Mutational trials of a minibinder against a Klebsiella pneumoniae magnesium transporter

Target, the magnesium transporter (possibly a single domain): SVVAAAQLKQLNEFARKLAHSSRRDKWVEKLFKLTEQEIHFVLQQLTGEQLAELILLLSPPRAGHLLYVMDSNALNLGLAYANPRVVEKALRSLNEDELHGVFNMMNPINAERYRERLRWGE

Starting minibinder: VSLDEVLARPGASAEELRRAALAEYVRQGVVSPDDPDEDGYDEDDDDDEDMFLFDAWLRYRRLQ

Structure prediction before any mutation:
Amino acid sequence: SVVAAAQLKQLNEFARKLAHSSRRDKWVEKLFKLTEQEIHFVLQQLTGEQLAELILLLSPPRAGHLLYVMDSNALNLGLAYANPRVVEKALRSLNEDELHGVFNMMNPINAERYRERLRWGE
Amino acid sequence: VSLDEVLARPGASAEELRRAALAEYVRQGVVSPDDPDEDGYDEDDDDDEDMFLFDAWLRYRRLQ
Repeated sequence: SVVAAAQLKQLNEFARKLAHSSRRDKWVEKLFKLTEQEIHFVLQQLTGEQLAELILLLSPPRAGHLLYVMDSNALNLGLAYANPRVVEKALRSLNEDELHGVFNMMNPINAERYRERLRWGE
Repeated sequence: VSLDEVLARPGASAEELRRAALAEYVRQGVVSPDDPDEDGYDEDDDDDEDMFLFDAWLRYRRLQ
């Protein structure tokens, strides 16, 4: 439909801004105005380096929220490039249920790395 | 030229889409015709216009 086509074009343009804009720090905050499905659509268009930069640009509570809502592919791709100290601070902002969710979506390499850093559970 | 007509054409330019989208946002009441950002934006800063249109789109989709 026309509404769906307009939505697609706006989300594609937004993804380009997250990837390339010199004002990415301002654009990244608009992610939190989107639905989870819209976030997934936008983030799937970014490289691992670009995803890692978004995590870096956000405050730890917002970065933690982003890690929690990402799909598994985007999460693991971004974690492969992200600074582990930045990711650790973001993960420490999450409550226990949220941490379970994020760890369940991590591949074994990322899960082992961050479980050790956080000394989380077993 | 309506947003419907622009979206129906293959290869519509980004400029045509922006203009058509703005007209639709004015019609739906999410942007004021008396205070469009045409007077309030700096042509040297394309991100300000793009942010305005993105924010307008966010309001528009809540009405749908």

All structures and binding outcomes described here were computed by a predictive model, not measured.

Trial 1. Asp45→Ser/Asp47→Asn/Asp50→Asn neutralized an acidic stretch of the binder. Loop residue Asp45 had formed a salt bridge with target Arg23. In helix 4, Asp47 and Asp50 had paired with target Lys17 and rested on Trp27, with Asp47 also hydrogen-bonding to Ser21 and Trp27. The variant ranked worse than the starting design and could not be placed reliably. Lost attraction to the basic patch probably outweighed any relief of repulsion between Asp50 and target Glu13.

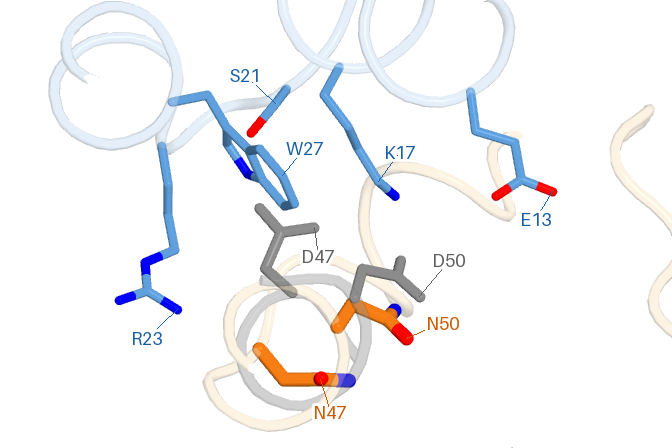
Asp47→Asn and Asp50→Asn near Lys17, Ser21, Arg23 and Trp27, with old side chains gray, new ones orange and target residues blue. Dashes in these pictures mark polar contacts in a single prediction; the text counts only contacts that most of the models share.

Trial 2. Leu58→Glu replaced a helix 4 residue that lay against target Lys33. The mutation was predicted to be damaging, and the binding mode became uncertain. Although glutamate could in principle pair with lysine, leucine's nonpolar contact apparently suited this site better.

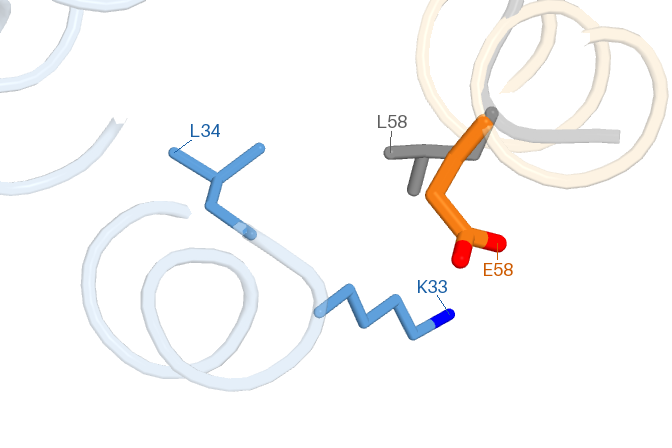
Leu58→Glu beside target Lys33 and Leu34.

Trial 3. Phe54→Asn/Trp57→Phe/Leu58→Gln altered the hydrophobic face of helix 4. Phe54 had contacted target Phe14, Trp27 and Lys30; Trp57 had touched Gln7, Gln10, Leu11 and Leu34; and Leu58 had met Lys33. This was a far poorer predicted binder, with no dependable pose. Smaller or more polar side chains probably buried too little nonpolar surface.

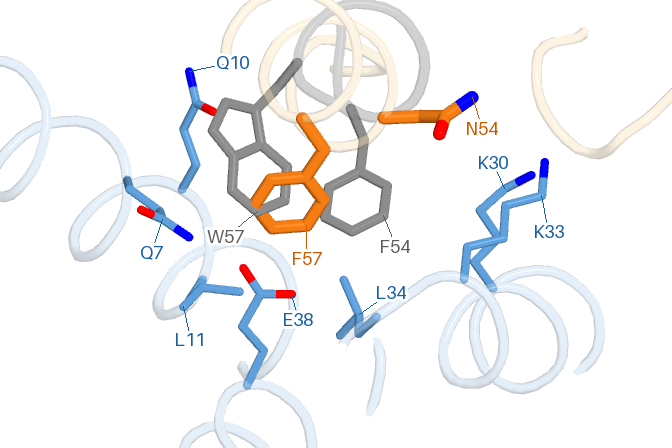
Trp57→Phe and Phe54→Asn near target Gln7, Gln10, Leu11, Lys30 and Leu34.

Trial 4. Leu17→Met/Asp47→Glu changed a helix 2 residue touching target Lys9 and the aspartate bound to target Lys17, Ser21 and Trp27. The pair ranked better and became the running best. Glu47 kept the salt bridge and hydrogen bonds and additionally packed against target Lys17 and Arg23. Met17 made no stable contact, and binder Leu3, Leu7 and Gln64 lost contacts with the target's first helix. Glutamate's longer reach was a plausible cause of the gain, though it was not tested alone.

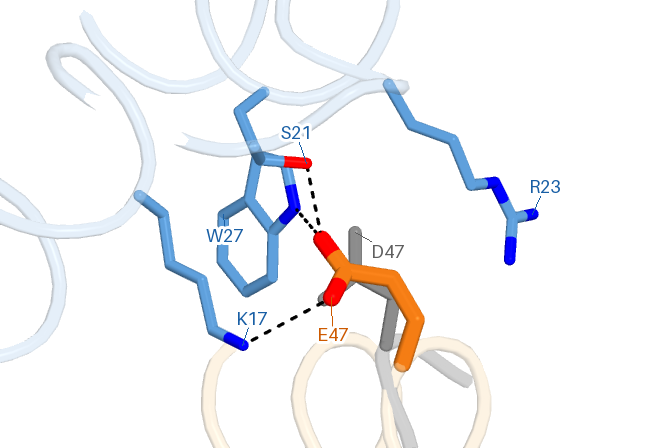
Asp47→Glu among target Lys17, Ser21, Arg23 and Trp27.

Trial 5. Phe54→Trp/Arg62→Tyr enlarged the ring lying on target Phe14, Trp27 and Lys30 and replaced a helix 4 arginine that grazed Lys33. The variant was inferior by the score. The pose shifted: Trp54 also reached target Gln10, Tyr62 hydrogen-bonded to the Lys33 backbone, and binder Ala12 and Ala14 made new contacts. However, binder Arg61 lost its own bond to that backbone, Trp57 left target Leu11, and Leu7 left Ala6. The larger ring may have displaced the binder from a better fit.

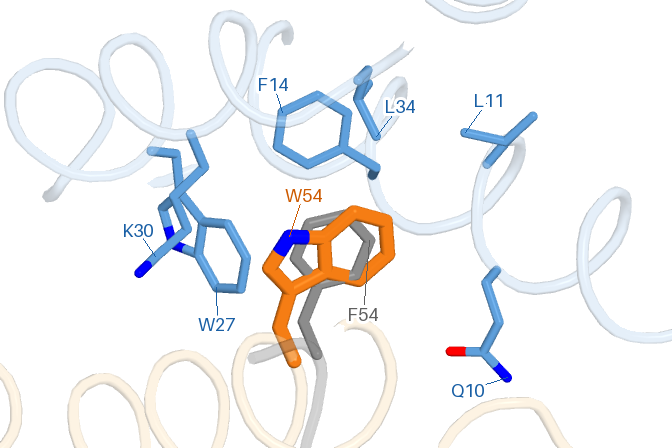
Phe54→Trp near target Gln10, Phe14, Trp27 and Lys30.

Trial 6. Asp4→Glu/Glu47→Thr lengthened a helix 1 residue touching target Val2 and Val3 and replaced the glutamate engaging Lys17, Ser21, Arg23 and Trp27. It ranked worse than the running best, and its position on the target was unresolved. Like asparagine earlier, threonine at 47 could not form the salt bridge, a likely cost, although Glu4 may have contributed.

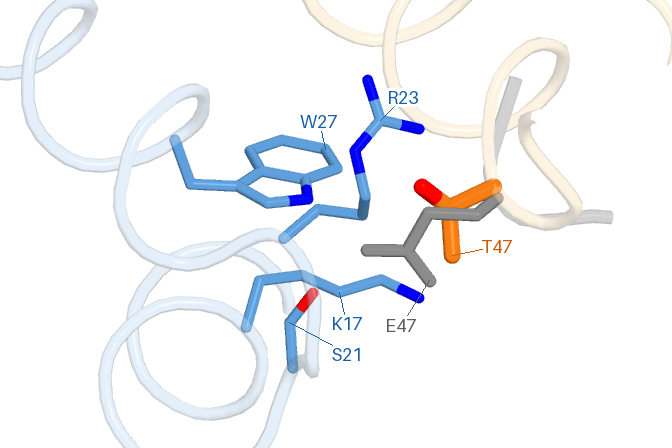
Glu47→Thr near target Lys17, Ser21, Arg23 and Trp27.

Trial 7. Leu7→Phe/Asp50→Pro changed a helix 1 contact with target Ala6 and the aspartate that paired with Lys17 and lay on Trp27. A poorer predicted binder resulted. Phe7 touched target Gln10 instead, while Pro50 stayed against Lys17 and Trp27 without a salt bridge. Binder Glu47 lost its packing on those residues, and Met51 left target Arg23. Proline may have both cost a useful charge and distorted helix 4.

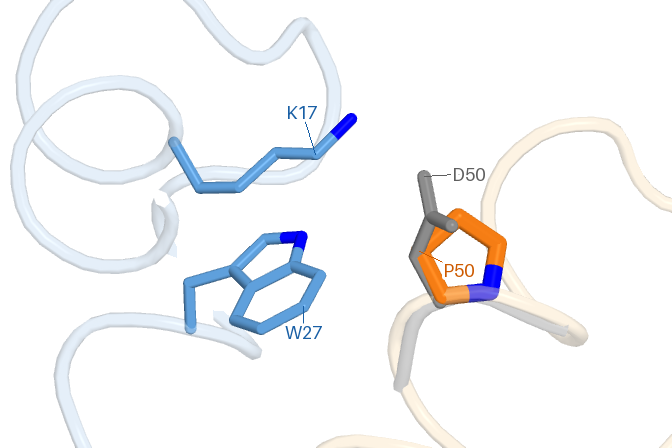
Asp50→Pro beside target Lys17 and Trp27.

Trial 8. Leu58→Tyr put an aromatic ring in place of the leucine on target Lys33. The variant ranked worse. Tyr58 still met Lys33, and binder Trp57 gained contact with target Leu34, so the contacts did not explain the decline. Together with the glutamate result, it suggested a preference for a compact aliphatic side chain.

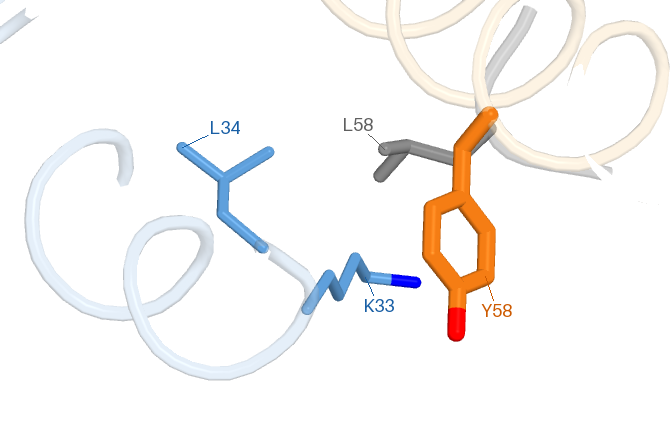
Leu58→Tyr beside target Lys33 and Leu34.

Trial 9. Leu7→Val/Asp55→Gln shortened the residue on target Ala6 and neutralized the helix 4 partner of target Lys30. The combination was predicted to be severely damaging, and no reliable complex emerged. Either the lost salt bridge or valine's shorter reach and lower helix propensity could have been responsible.

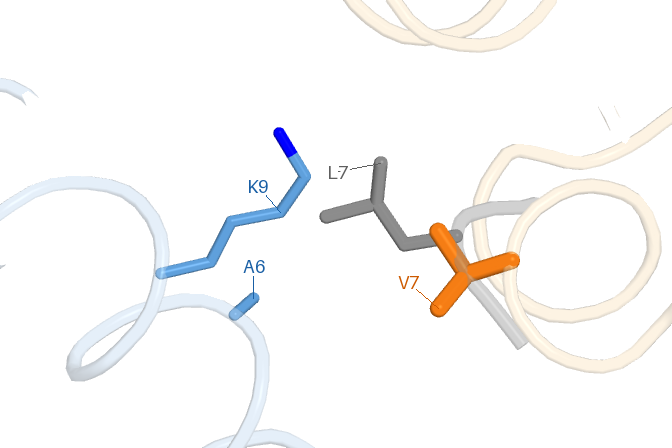
Leu7→Val near target Ala6 and Lys9, with the variant overlaid on the earlier design's pose.

Trial 10. Leu3→Ile changed a helix 1 residue that no longer touched the target consistently. It was superior by the score and was carried forward. Ile3 also stayed off the interface, but binder Glu5, Leu7 and Ala8 gained contacts with target Val2, Gln10 and Ala5, respectively, while binder Arg61 lost its hydrogen bond to the Lys33 backbone. The benefit seemed indirect, perhaps a reseating of helix 1.

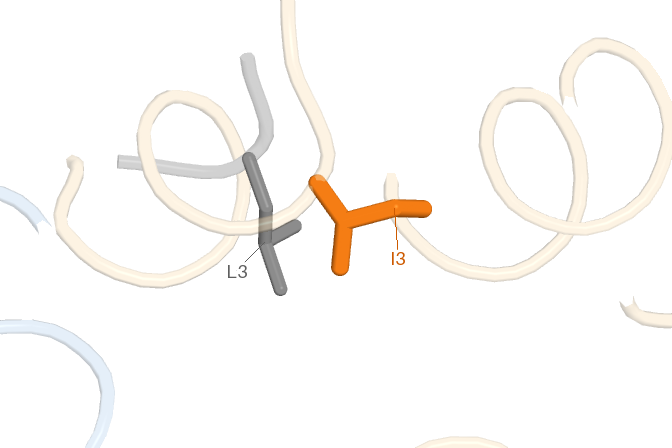
Leu3→Ile, with no target residue near enough to show.

Trial 11. Val6→Ile/Ala8→Val/Ala21→Leu enlarged side chains in helices 1 and 2, of which only Ala8 had touched the target, at Ala5 and Ala6. This better predicted binder became the running best. Val8 kept those contacts, while Ile6 and Leu21 made no persistent ones. The backbone hydrogen bond to target Lys9 passed from binder Arg9 to Leu7, Glu5 left target Val2, and Asp50 no longer sat close to target Glu13. Fuller packing on the alanines or within the binder may have helped, but no mutation could be credited individually.

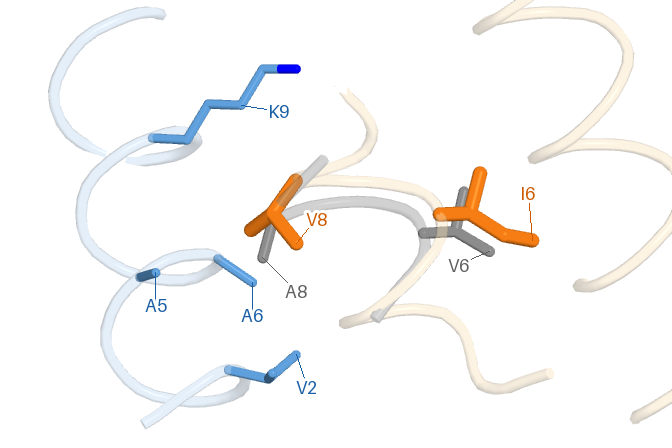
Ala8→Val and Val6→Ile near target Val2, Ala5, Ala6 and Lys9.

Trial 12. Asp4→Ala/Phe54→Leu/Leu58→Ile changed residues in both contacting helices. Asp4 had rested on target Val2, Val3 and Ala6, Phe54 on Gln10, Phe14, Trp27 and Lys30, and Leu58 on Lys33. The variant ranked far worse. Ala4 only brushed Val2, Leu54 lost Gln10, and Ile58 added Leu34. Binder Met17 and Leu21 now reached the target, but Leu7 traded target Lys9 and Gln10 for Ala5, which Val8 left. Loss of aromatic packing at 54 and a dislodged helix 1 were both plausible causes.

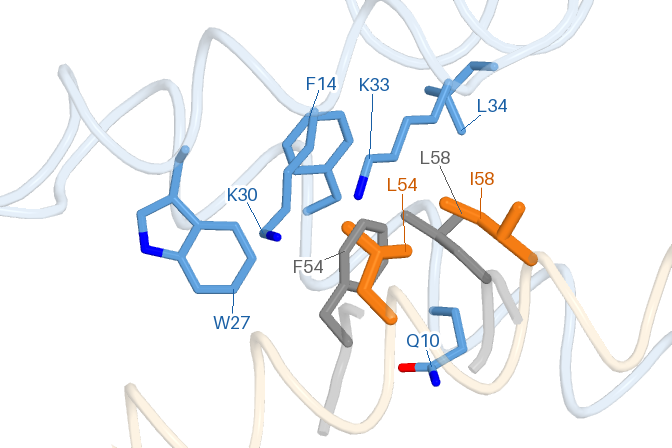
Phe54→Leu and Leu58→Ile near target Phe14, Trp27, Lys30, Lys33 and Leu34.

Trial 13. Leu7→Gly/Trp57→Ser removed large side chains. Leu7 had packed against target Ala6 and Gln10 and bonded to Lys9 through its backbone, while Trp57 had covered Gln7 and Gln10. The result was greatly inferior by the score and lacked a trustworthy pose. The target's first helix probably lost much of its cover, and glycine may have loosened binder helix 1.

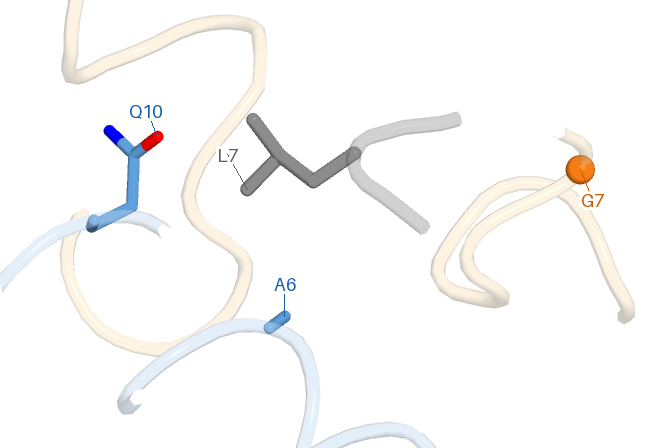
Leu7→Gly near target Ala6 and Gln10, with the variant overlaid on the earlier design's pose.

Trial 14. Asp39→Gln neutralized a helix 3 residue with no stable target contact. It was predicted to be tolerated, ranking about level with the running best, and was not retained. Gln39 likewise stayed clear of the target, so this charge appeared dispensable.

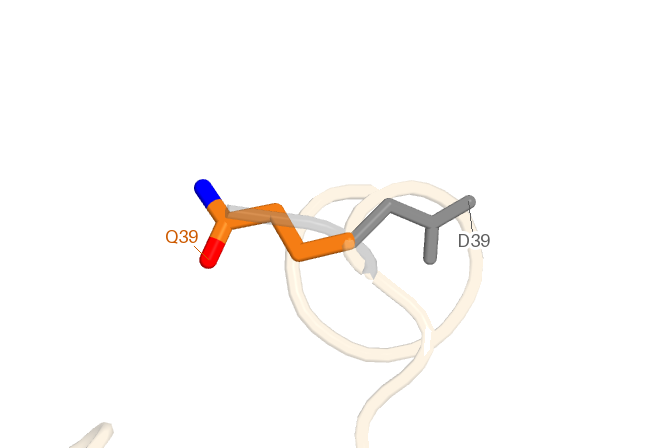
Asp39→Gln, with no target residue within drawing range.

Trial 15. Val26→Arg placed a positive charge in helix 2, at a position that had not engaged the target. The ranking was essentially unchanged, and the running best stood. Arg26 found no lasting partner on the target, which probably explained the indifference.

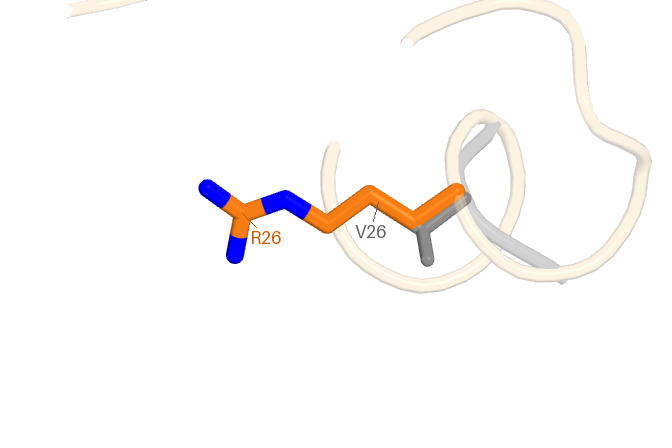
Val26→Arg, with no target residue close enough to appear.

Trial 16. Phe54→Trp/Arg61→Gly enlarged the ring on target Gln10, Phe14, Trp27 and Lys30 and removed the helix 4 arginine paired with target Glu38. The variant was a much poorer predicted binder and could not be positioned with confidence. Trp54 had still allowed a pose in trial 5, so losing the salt bridge or weakening the helix with glycine may have added to the damage, though the backgrounds differed.

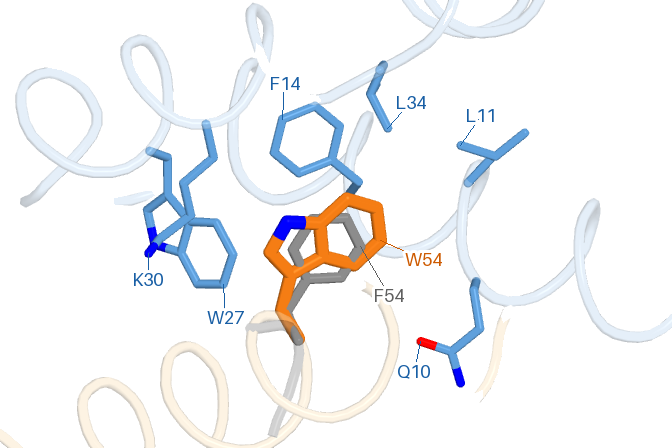
Phe54→Trp among target Gln10, Leu11, Phe14, Trp27, Lys30 and Leu34.

Trial 17. Asp48→Leu/Asp50→Asn/Phe54→Gln replaced the helix 4 partners of target Arg23 and Lys17, along with the ring on target Phe14 and Trp27. It ranked far worse, with an ill-defined binding mode. Charge pairing and aromatic packing were presumably lost together, and their effects could not be separated.

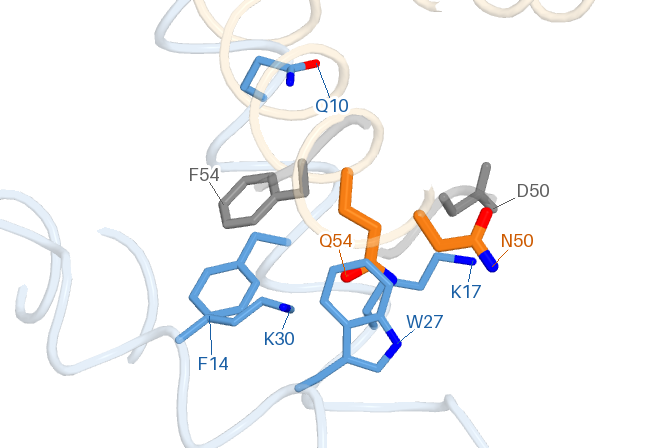
Phe54→Gln and Asp50→Asn near target Phe14, Lys17, Trp27 and Lys30, with the variant overlaid on the earlier design's pose.

Trial 18. Glu38→Ala/Glu43→Met replaced binder glutamates in helix 3 and the following loop, neither in steady contact with the target. The pair was predicted to be advantageous and was kept. Neither new residue engaged the target, so contacts did not account for the gain. Reduced repulsion within this very acidic segment was one possibility.

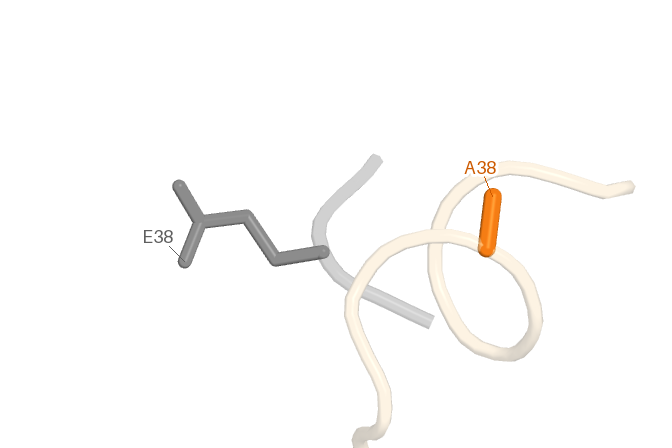
Binder Glu38→Ala, with the old binder overlaid on the new pose and no target residue near enough to show.

The trial 18 design was the best overall, ranking far better than the start with a confidently predicted interface. It carried Leu3→Ile/Val6→Ile/Ala8→Val/Leu17→Met/Ala21→Leu/Glu38→Ala/Glu43→Met/Asp47→Glu.

Final sequence: VSIDEILVRPGASAEEMRRALLAEYVRQGVVSPDDPDADGYDMDDDEDEDMFLFDAWLRYRRLQ

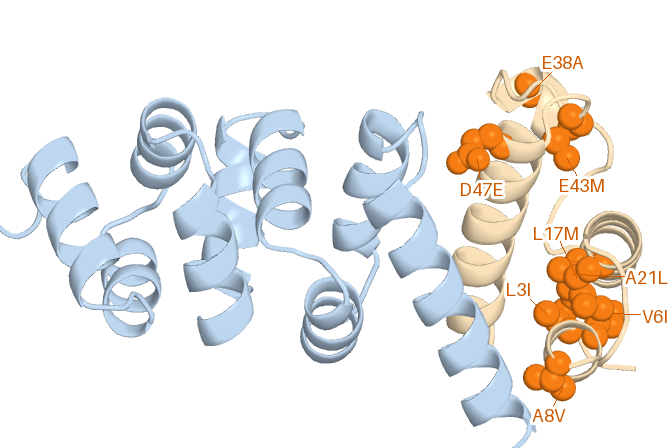
The final complex, with the target pale blue, the binder pale orange and side chains that differ from the start as orange spheres.

The predictions favored a binder whose helix 4 combined acidic and hydrophobic surfaces. On the acidic side, binder Asp45 and Asp48 paired with target Arg23, Glu47 and Asp50 with Lys17, and Asp55 with Lys30. Asp50 remained despite lying near target Glu13 in the final model. The hydrophobic face placed binder Met51 on target Lys26, Trp27 and Lys30, Phe54 on Gln10, Phe14, Trp27 and Lys30, Trp57 on Gln7 and Gln10, and Leu58 on Lys33. Binder Arg61 supplied a positive charge for target Glu38. In helix 1, Asp4 lay on target Val2, Val3 and Ala6, while the aliphatic Leu7 and Val8 covered Ala5, Ala6 and Gln10.

The predictions disfavored neutralizing the interface charges, shrinking Trp57, replacing Phe54 or Leu7 with larger or smaller residues, and putting glycine or proline in the contacting helices. These lessons came from combined mutations; only at Leu58 did single changes show a cost, for both glutamate and tyrosine. Additional contacts did not guarantee a better rank. The favored designs preserved the charge pairs and hydrophobic face, and differed mostly by nonpolar substitutions beside or away from the interface.